# Substitutions in a nanobody designed against a DUF861 protein

The target, a DUF861 domain-containing protein from Alphaproteobacteria: MSTKPVIFSKPDVELSPSPITPQWIIEGKPNARNKILSQSEDQTACTIVWDCTGGKFNWYYDFDETVHFIEGSVTIEDGHSPARTLGPGDVIFFPAGSHAVWTVHGYIRKVAFCRKVLPAPIGTLIKGLRAVKHRLSPPKGEDSLMGAN

The starting binder, a 124-residue nanobody: QVQLVESGGSLVQPGGSLRLSCAASGRTEWLHEMGWFRQAPGKEREFVAAIRIESEGRNYADSAKGRFTLSRDNTKNTVYLQMNSLKPDDTAVYYCAAERFNFQRPNIFKFDYWGQGTQVTVSS

Modelled complex:
Amino acid sequence: MSTKPVIFSKPDVELSPSPITPQWIIEGKPNARNKILSQSEDQTACTIVWDCTGGKFNWYYDFDETVHFIEGSVTIEDGHSPARTLGPGDVIFFPAGSHAVWTVHGYIRKVAFCRKVLPAPIGTLIKGLRAVKHRLSPPKGEDSLMGAN
Amino acid sequence: QVQLVESGGSLVQPGGSLRLSCAASGRTEWLHEMGWFRQAPGKEREFVAAIRIESEGRNYADSAKGRFTLSRDNTKNTVYLQMNSLKPDDTAVYYCAAERFNFQRPNIFKFDYWGQGTQVTVSS
């Protein structure tokens, strides 16, 4: 049985241009870049590094994104909570279907874990399988044979 | 593995309105974006409008802003293009297109699936 190799990546790698959709830009001329550090074989998850110069823009999230900021400063507004200014060491989660306004103060760099949300039919199947398994497995007695309590 | 079927193209008078539909079928859980392109005779195909499936972020070409509106029926995997104030210059075959999910977007729009097109004619 062979194991798969661990993938090592550095967050300070060279990034490629990733322009922000012009309709999302509110103020300034933010210049964004990114690079995928690693991606799962089924393409449902990735680790990505991204940076951006100063500006203000909308961002609409098409997938779950957990962000760990490593350099710079940004203010995030989601319309539900007070605006927050974030920087190195801060972690934030953007669920799929969310919207945020980013105000980048000169520069920001982040590492993000991204995940495609599974469709509802798969979740329904998993619930059904658990229900069947539960009905076919009568309640276990506590570990009475072993005297464990 | 994804099929797109357009409908709703017809002949209308200038200033009129028309609603196009695009129904997606197959492995639609992997679609990231759906939209519309158009091609007039003797011209290159051009972008009209697109909507991101999960976030519903919308992008319109300058020629479409203020006159065309995208909407989506989440339960039917269907995207609609409401076209108002139609002009003879809007005469074209309108194609539905869809982009497969990926975590990056290249600088060039890349759509993987295309419909057969529906004819829109605005005659004066």

Residues are numbered sequentially along each chain, without an antibody numbering scheme. Every structure and outcome described here was computed, and no binding was measured.

The site combined strand residues of the target (I36, A45, C46, Y60, C114 and R115) with loop residues (T44, D62, F63, A96 and K116) and the helical Q23 and W24. In the starting model, the binder's CDR1 lay against T44, K116 and P119. Its CDR2 gathered around the acidic D62, while its CDR3 reached F63 and the nearby strands. Each step was built on the running best, initially this starting design, and compared with it.

## Step 1: N59H/F103L

N59H/F103L gave a predicted loss. The binder's F103, in CDR3, had rested against target T44, A45, C46, F63, C114 and R115, while N59 in CDR2 had touched Q23. Leucine is hydrophobic but lacks the broad, flat face of phenylalanine, so it may have filled this patch less well. The variant could not be placed reliably on the target, leaving its new contacts unknown.

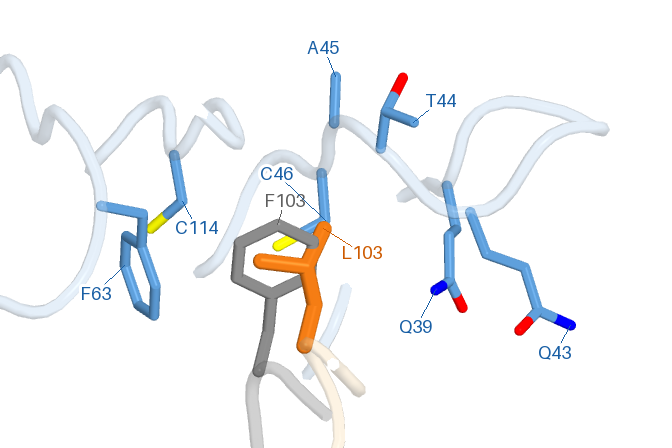
F103L is shown with the old side chain in gray, the new one in orange and target residues, including T44, C46, F63 and C114, in blue. These views use one predicted model apiece and draw its polar contacts as dashes; a bond that most other predictions lack is treated as absent in the text.

## Step 2: H32T/F103R

With H32T/F103R, predicted binding was greatly reduced. The binder's H32, in CDR1, had leaned on target D62, which a shorter threonine might not reach. Arginine at 103 offered a positive charge to a largely uncharged patch flanked by the target's R115 and K116. Either substitution could have been costly, and no dependable model of the complex emerged.

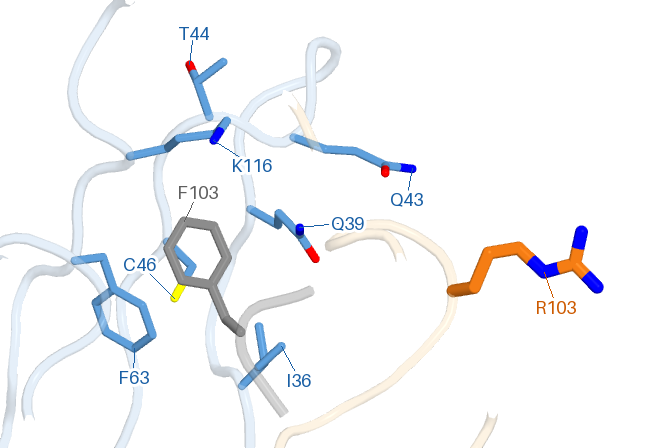
F103R is shown near target T44, C46, F63 and K116, with the variant laid onto the earlier design's pose.

## Step 3: F103V/N107R

F103V/N107R scored far below the running best. Valine is short and branches close to the backbone, so it probably could not span the surface that the phenyl ring had covered. The binder's N107, also in CDR3, had rested on target P19, which offers arginine no complementary charge. The variant's position on the target was uncertain.

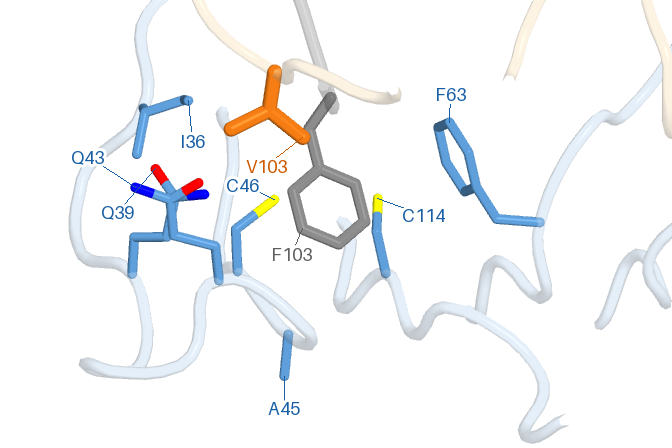
F103V is shown near target A45, C46, F63 and C114, with the variant laid onto the earlier design's pose.

## Step 4: N59D/F103Y

Computed binding went down sharply with N59D/F103Y, again without a trustworthy bound arrangement. Tyrosine kept the ring at 103 but added a hydroxyl, which needs both room and a hydrogen-bond partner when buried. Aspartate, meanwhile, added a charge where the binder had touched target Q23. The result suggested that an aromatic ring alone might not suffice, although the two effects could not be separated.

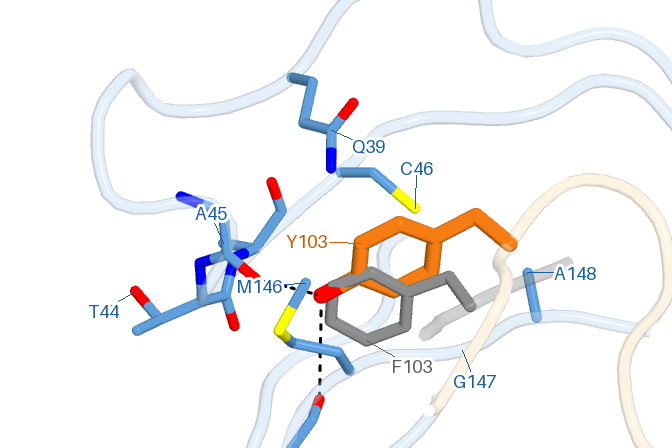
F103Y is shown with target T44, A45, C46, L145 and M146.

## Step 5: R52S/N107Y

R52S/N107Y left predicted binding essentially unchanged, so the starting design was kept. The binder's R52, in CDR2, had lain against target W24 and formed a salt bridge with D62. Serine gave up both but hydrogen-bonded to D62, which may have partly compensated. Y107 only grazed target P19, and the nanobody shifted on the site.

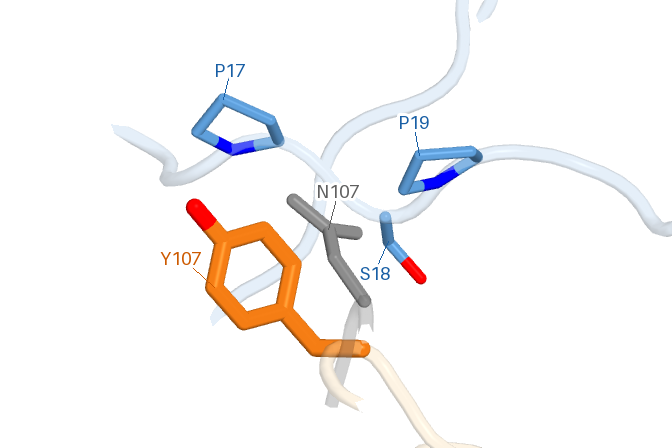
N107Y is shown beside target P17, S18 and P19.

## Step 6: E54V/Q104L

E54V/Q104L ranked about level with the running best and was not retained. In CDR2, valine touched target D62 and A96 as glutamate had, while removing a negative charge beside D62. In CDR3, leucine kept glutamine's contact with target I36 but could not make its hydrogen bond to N34. The binder also moved, and its N107 left P19. Small benefits and costs may have cancelled.

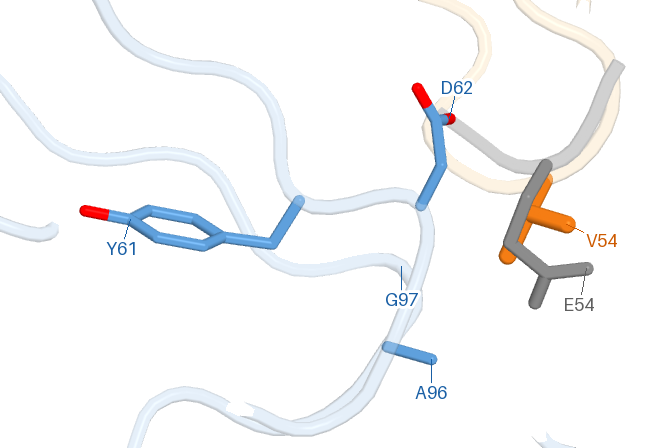
E54V is shown with target Y61, D62, A96 and G97.

## Step 7: E54V/P106G

E54V/P106G brought a predicted gain and became the running best. V54 again sat against target D62 and A96, where a small neutral side chain plausibly fitted better than an acid. The binder's P106 had made no consistent contact, and glycine merely brushed target P19, though it may have let CDR3 relax. Since E54V had brought no gain alongside Q104L, the partner substitution appeared to matter, but neither was tested alone.

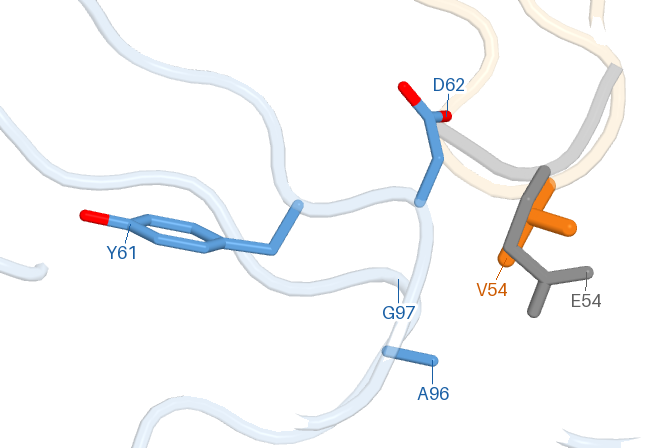
E54V is shown beside target D62 and A96 and their neighbours Y61 and G97.

## Step 8: F103M/G106I

F103M/G106I produced a large predicted loss, and the model did not settle on a binding position. Methionine is nonpolar, but its flexible chain may have been a poor substitute for a rigid ring against target C46, F63 and C114. Isoleucine also added bulk and restricted the CDR3 backbone where glycine had only skimmed P19.

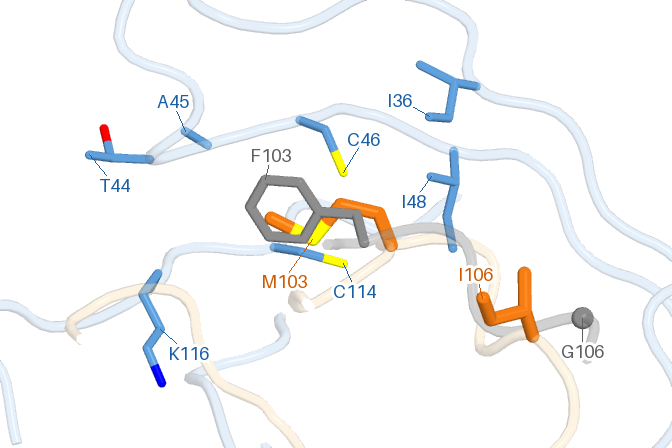
F103M/G106I is shown with target I36, T44, C46, I48 and C114.

## Step 9: F101L/Q104R

F101L/Q104R ranked far lower than the running best. The binder's F101, in CDR3, had contacted target F63 and K116, partners well suited to an aromatic ring. Leucine removed that ring, while arginine introduced a charge where Q104 had met the hydrophobic target I36. Both were plausible liabilities, but the modelled complex was too uncertain to distinguish them.

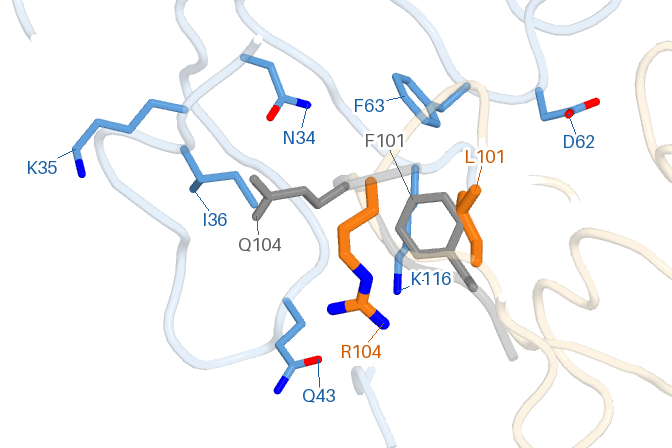
F101L/Q104R is shown with target N34, I36, F63 and K116.

## Step 10: G57Y/I108D

Predicted binding was greatly improved by G57Y/I108D, which became the running best. The binder's G57, in CDR2, had made only glancing contact with target Y60. Tyrosine lay against both W24 and Y60, covering aromatic surface that glycine had no side chain to reach. The gain came despite the loss of a hydrogen bond from binder N59 to target Q23.

Position 108 in CDR3 had no lasting target contact as either isoleucine or aspartate. The new ring was therefore the likelier cause, although an indirect contribution from D108 remained possible.

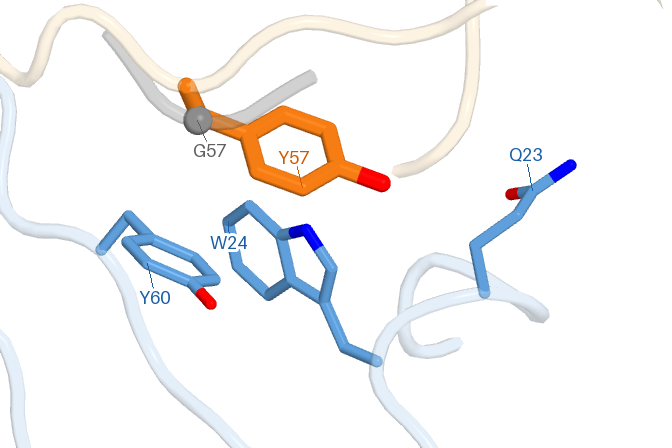
G57Y is shown with target Q23, W24 and Y60.

## Step 11: E56G/N102S

E56G/N102S scored about the same as the running best and was set aside. Neither binder position, 56 in CDR2 or 102 in CDR3, engaged the target consistently before or after substitution. A residue can evidently lie between interface residues and still tolerate change.

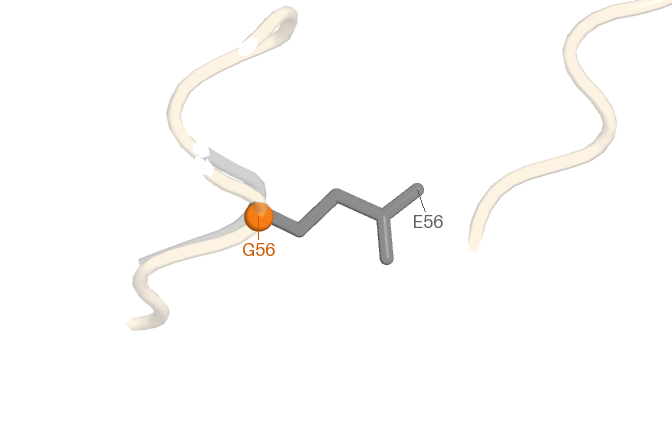
E56G is shown with no target residue close enough to be drawn.

## Step 12: F103G/G106N

With F103G/G106N, computed binding went down steeply and no reliable placement was found. Glycine removed the entire side chain that had covered target T44, A45, C46, F63, C114 and R115. Because the binder's G106 had no regular target contact in the running best, the missing ring was the more direct explanation, though asparagine could also have altered the loop.

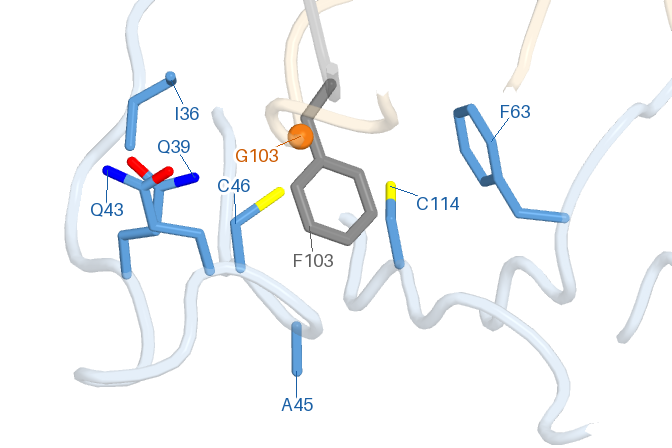
F103G is shown with target A45, C46, F63 and C114.

## Step 13: R52Y/N107M

R52Y/N107M reduced predicted binding. Y52 touched target W24 and D62 but could not preserve arginine's salt bridge. M107 settled against target T21 and P22, where asparagine had hardly reached T21, and binder Q104 regained its hydrogen bond to N34.

The added contacts thus did not yield a better design. Losing the charge pair may have outweighed them, but step 5 had lost it without penalty. One reading is that D62 needed a well-placed polar partner, which serine supplied there and the bulkier tyrosine did not supply here.

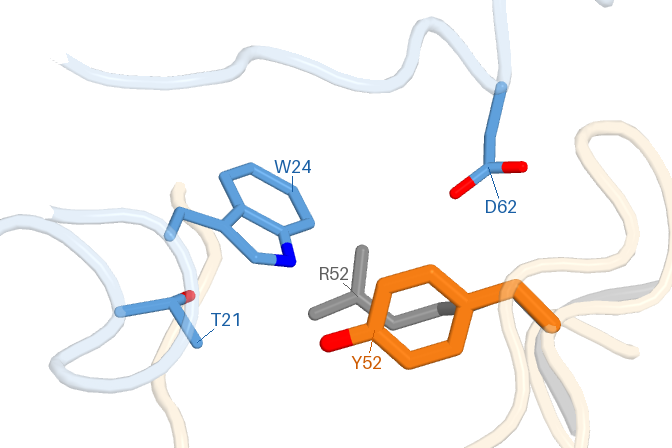
R52Y is shown with target T21, W24 and D62.

## Step 14: R52W/F103R

R52W/F103R scored far below the running best, with no credible model of the bound state. Tryptophan removed the binder's salt bridge to target D62 and introduced a bulky ring. Arginine again replaced the phenyl group beside target C46 and F63. F103R had also accompanied a large loss in step 2, so this result said little about tryptophan itself.

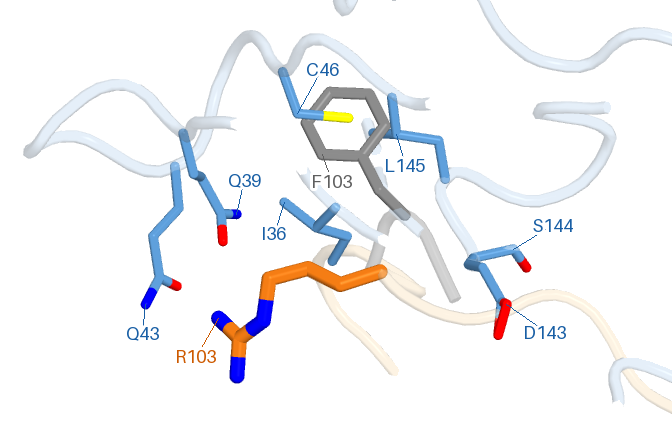
F103R is shown with target Q39, Q43, C46, D143 and L145.

## Step 15: R52S/Y57Q

R52S/Y57Q led to a large predicted loss. S52 again exchanged the salt bridge for a hydrogen bond to target D62. Q57 still touched target Y60 but no longer met W24, and binder S55 also lost contact with Y60. Since R52S had been tolerated in step 5, suspicion fell mainly on removal of the Y57 ring, in agreement with step 10. The earlier test, however, had used a different background and partner substitution.

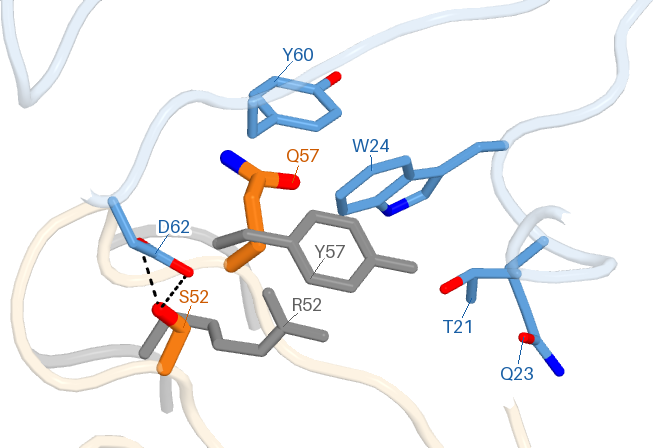
R52S/Y57Q is shown with target Q23, W24, Y60 and D62.

## Step 16: W30Y/S55A

W30Y/S55A ranked lower than the running best. In CDR1, W30 had spread across target Q43, T44, K116 and L118, whereas the smaller tyrosine reached only L118. In CDR2, alanine stayed against target Y60 but lost the hydrogen bonds, including one involving the backbone, that S55 had made with D62. The binder's R52 also lost its packing against D62. Separate parts of the interface were thinned, and either could have caused the decline.

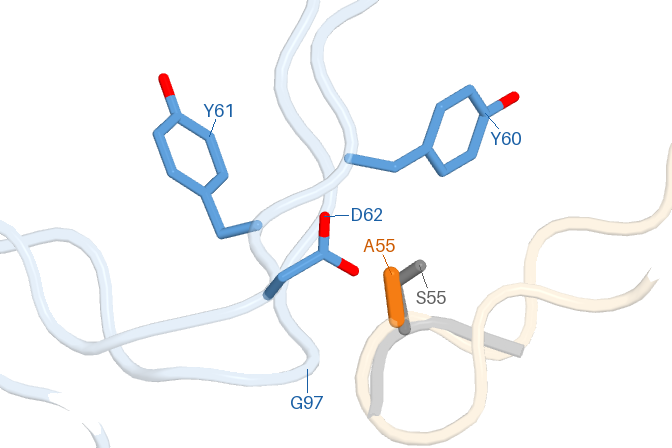
S55A is shown with target Y60, Y61, D62 and G97.

## The resulting design

The best design overall came from step 10 and carried E54V/G57Y/P106G/I108D. Its predicted binding was far above that of the starting nanobody, and its modelled interface was moderately confident.

Its sequence: QVQLVESGGSLVQPGGSLRLSCAASGRTEWLHEMGWFRQAPGKEREFVAAIRIVSEYRNYADSAKGRFTLSRDNTKNTVYLQMNSLKPDDTAVYYCAAERFNFQRGNDFKFDYWGQGTQVTVSS

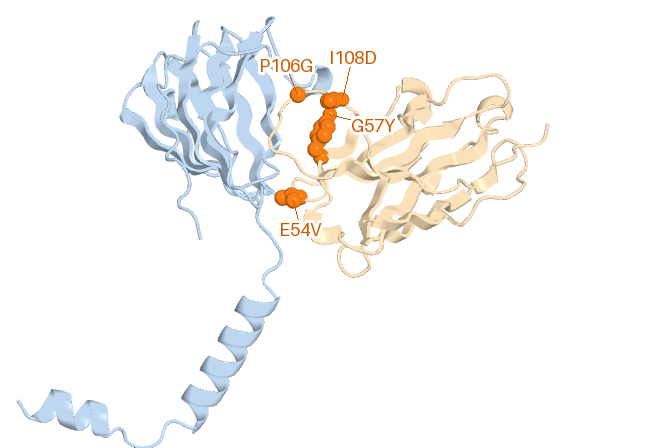
The whole final complex is shown with the target in pale blue, the binder in pale orange and the side chains that differ from the start as orange spheres.

## What the target wants from a binder

The predictions favored aromatic side chains on several patches. The most consistent case was binder F103 against target T44, A45, C46, F63, C114 and R115. Every variant that replaced it, even with tyrosine, ranked lower, although each carried a second substitution. Binder Y57 against target W24 and Y60 accompanied the largest predicted gain. More limited evidence supported F101 against target F63 and K116, and W30 across Q43, T44, K116 and L118.

Around target D62, the models favored polar partners, with a hydrogen-bonding serine at binder position 55 and arginine at 52, where serine was tolerated in one setting. The small, neutral V54 fitted alongside them, and G106 and D108 were carried forward without a clear contact role. Binder positions 56 and 102 appeared permissive.

The predictions argued against shrinking or replacing the interface rings, placing arginine at binder position 103 or 104, and trading polar bonds to target D62 for packing alone.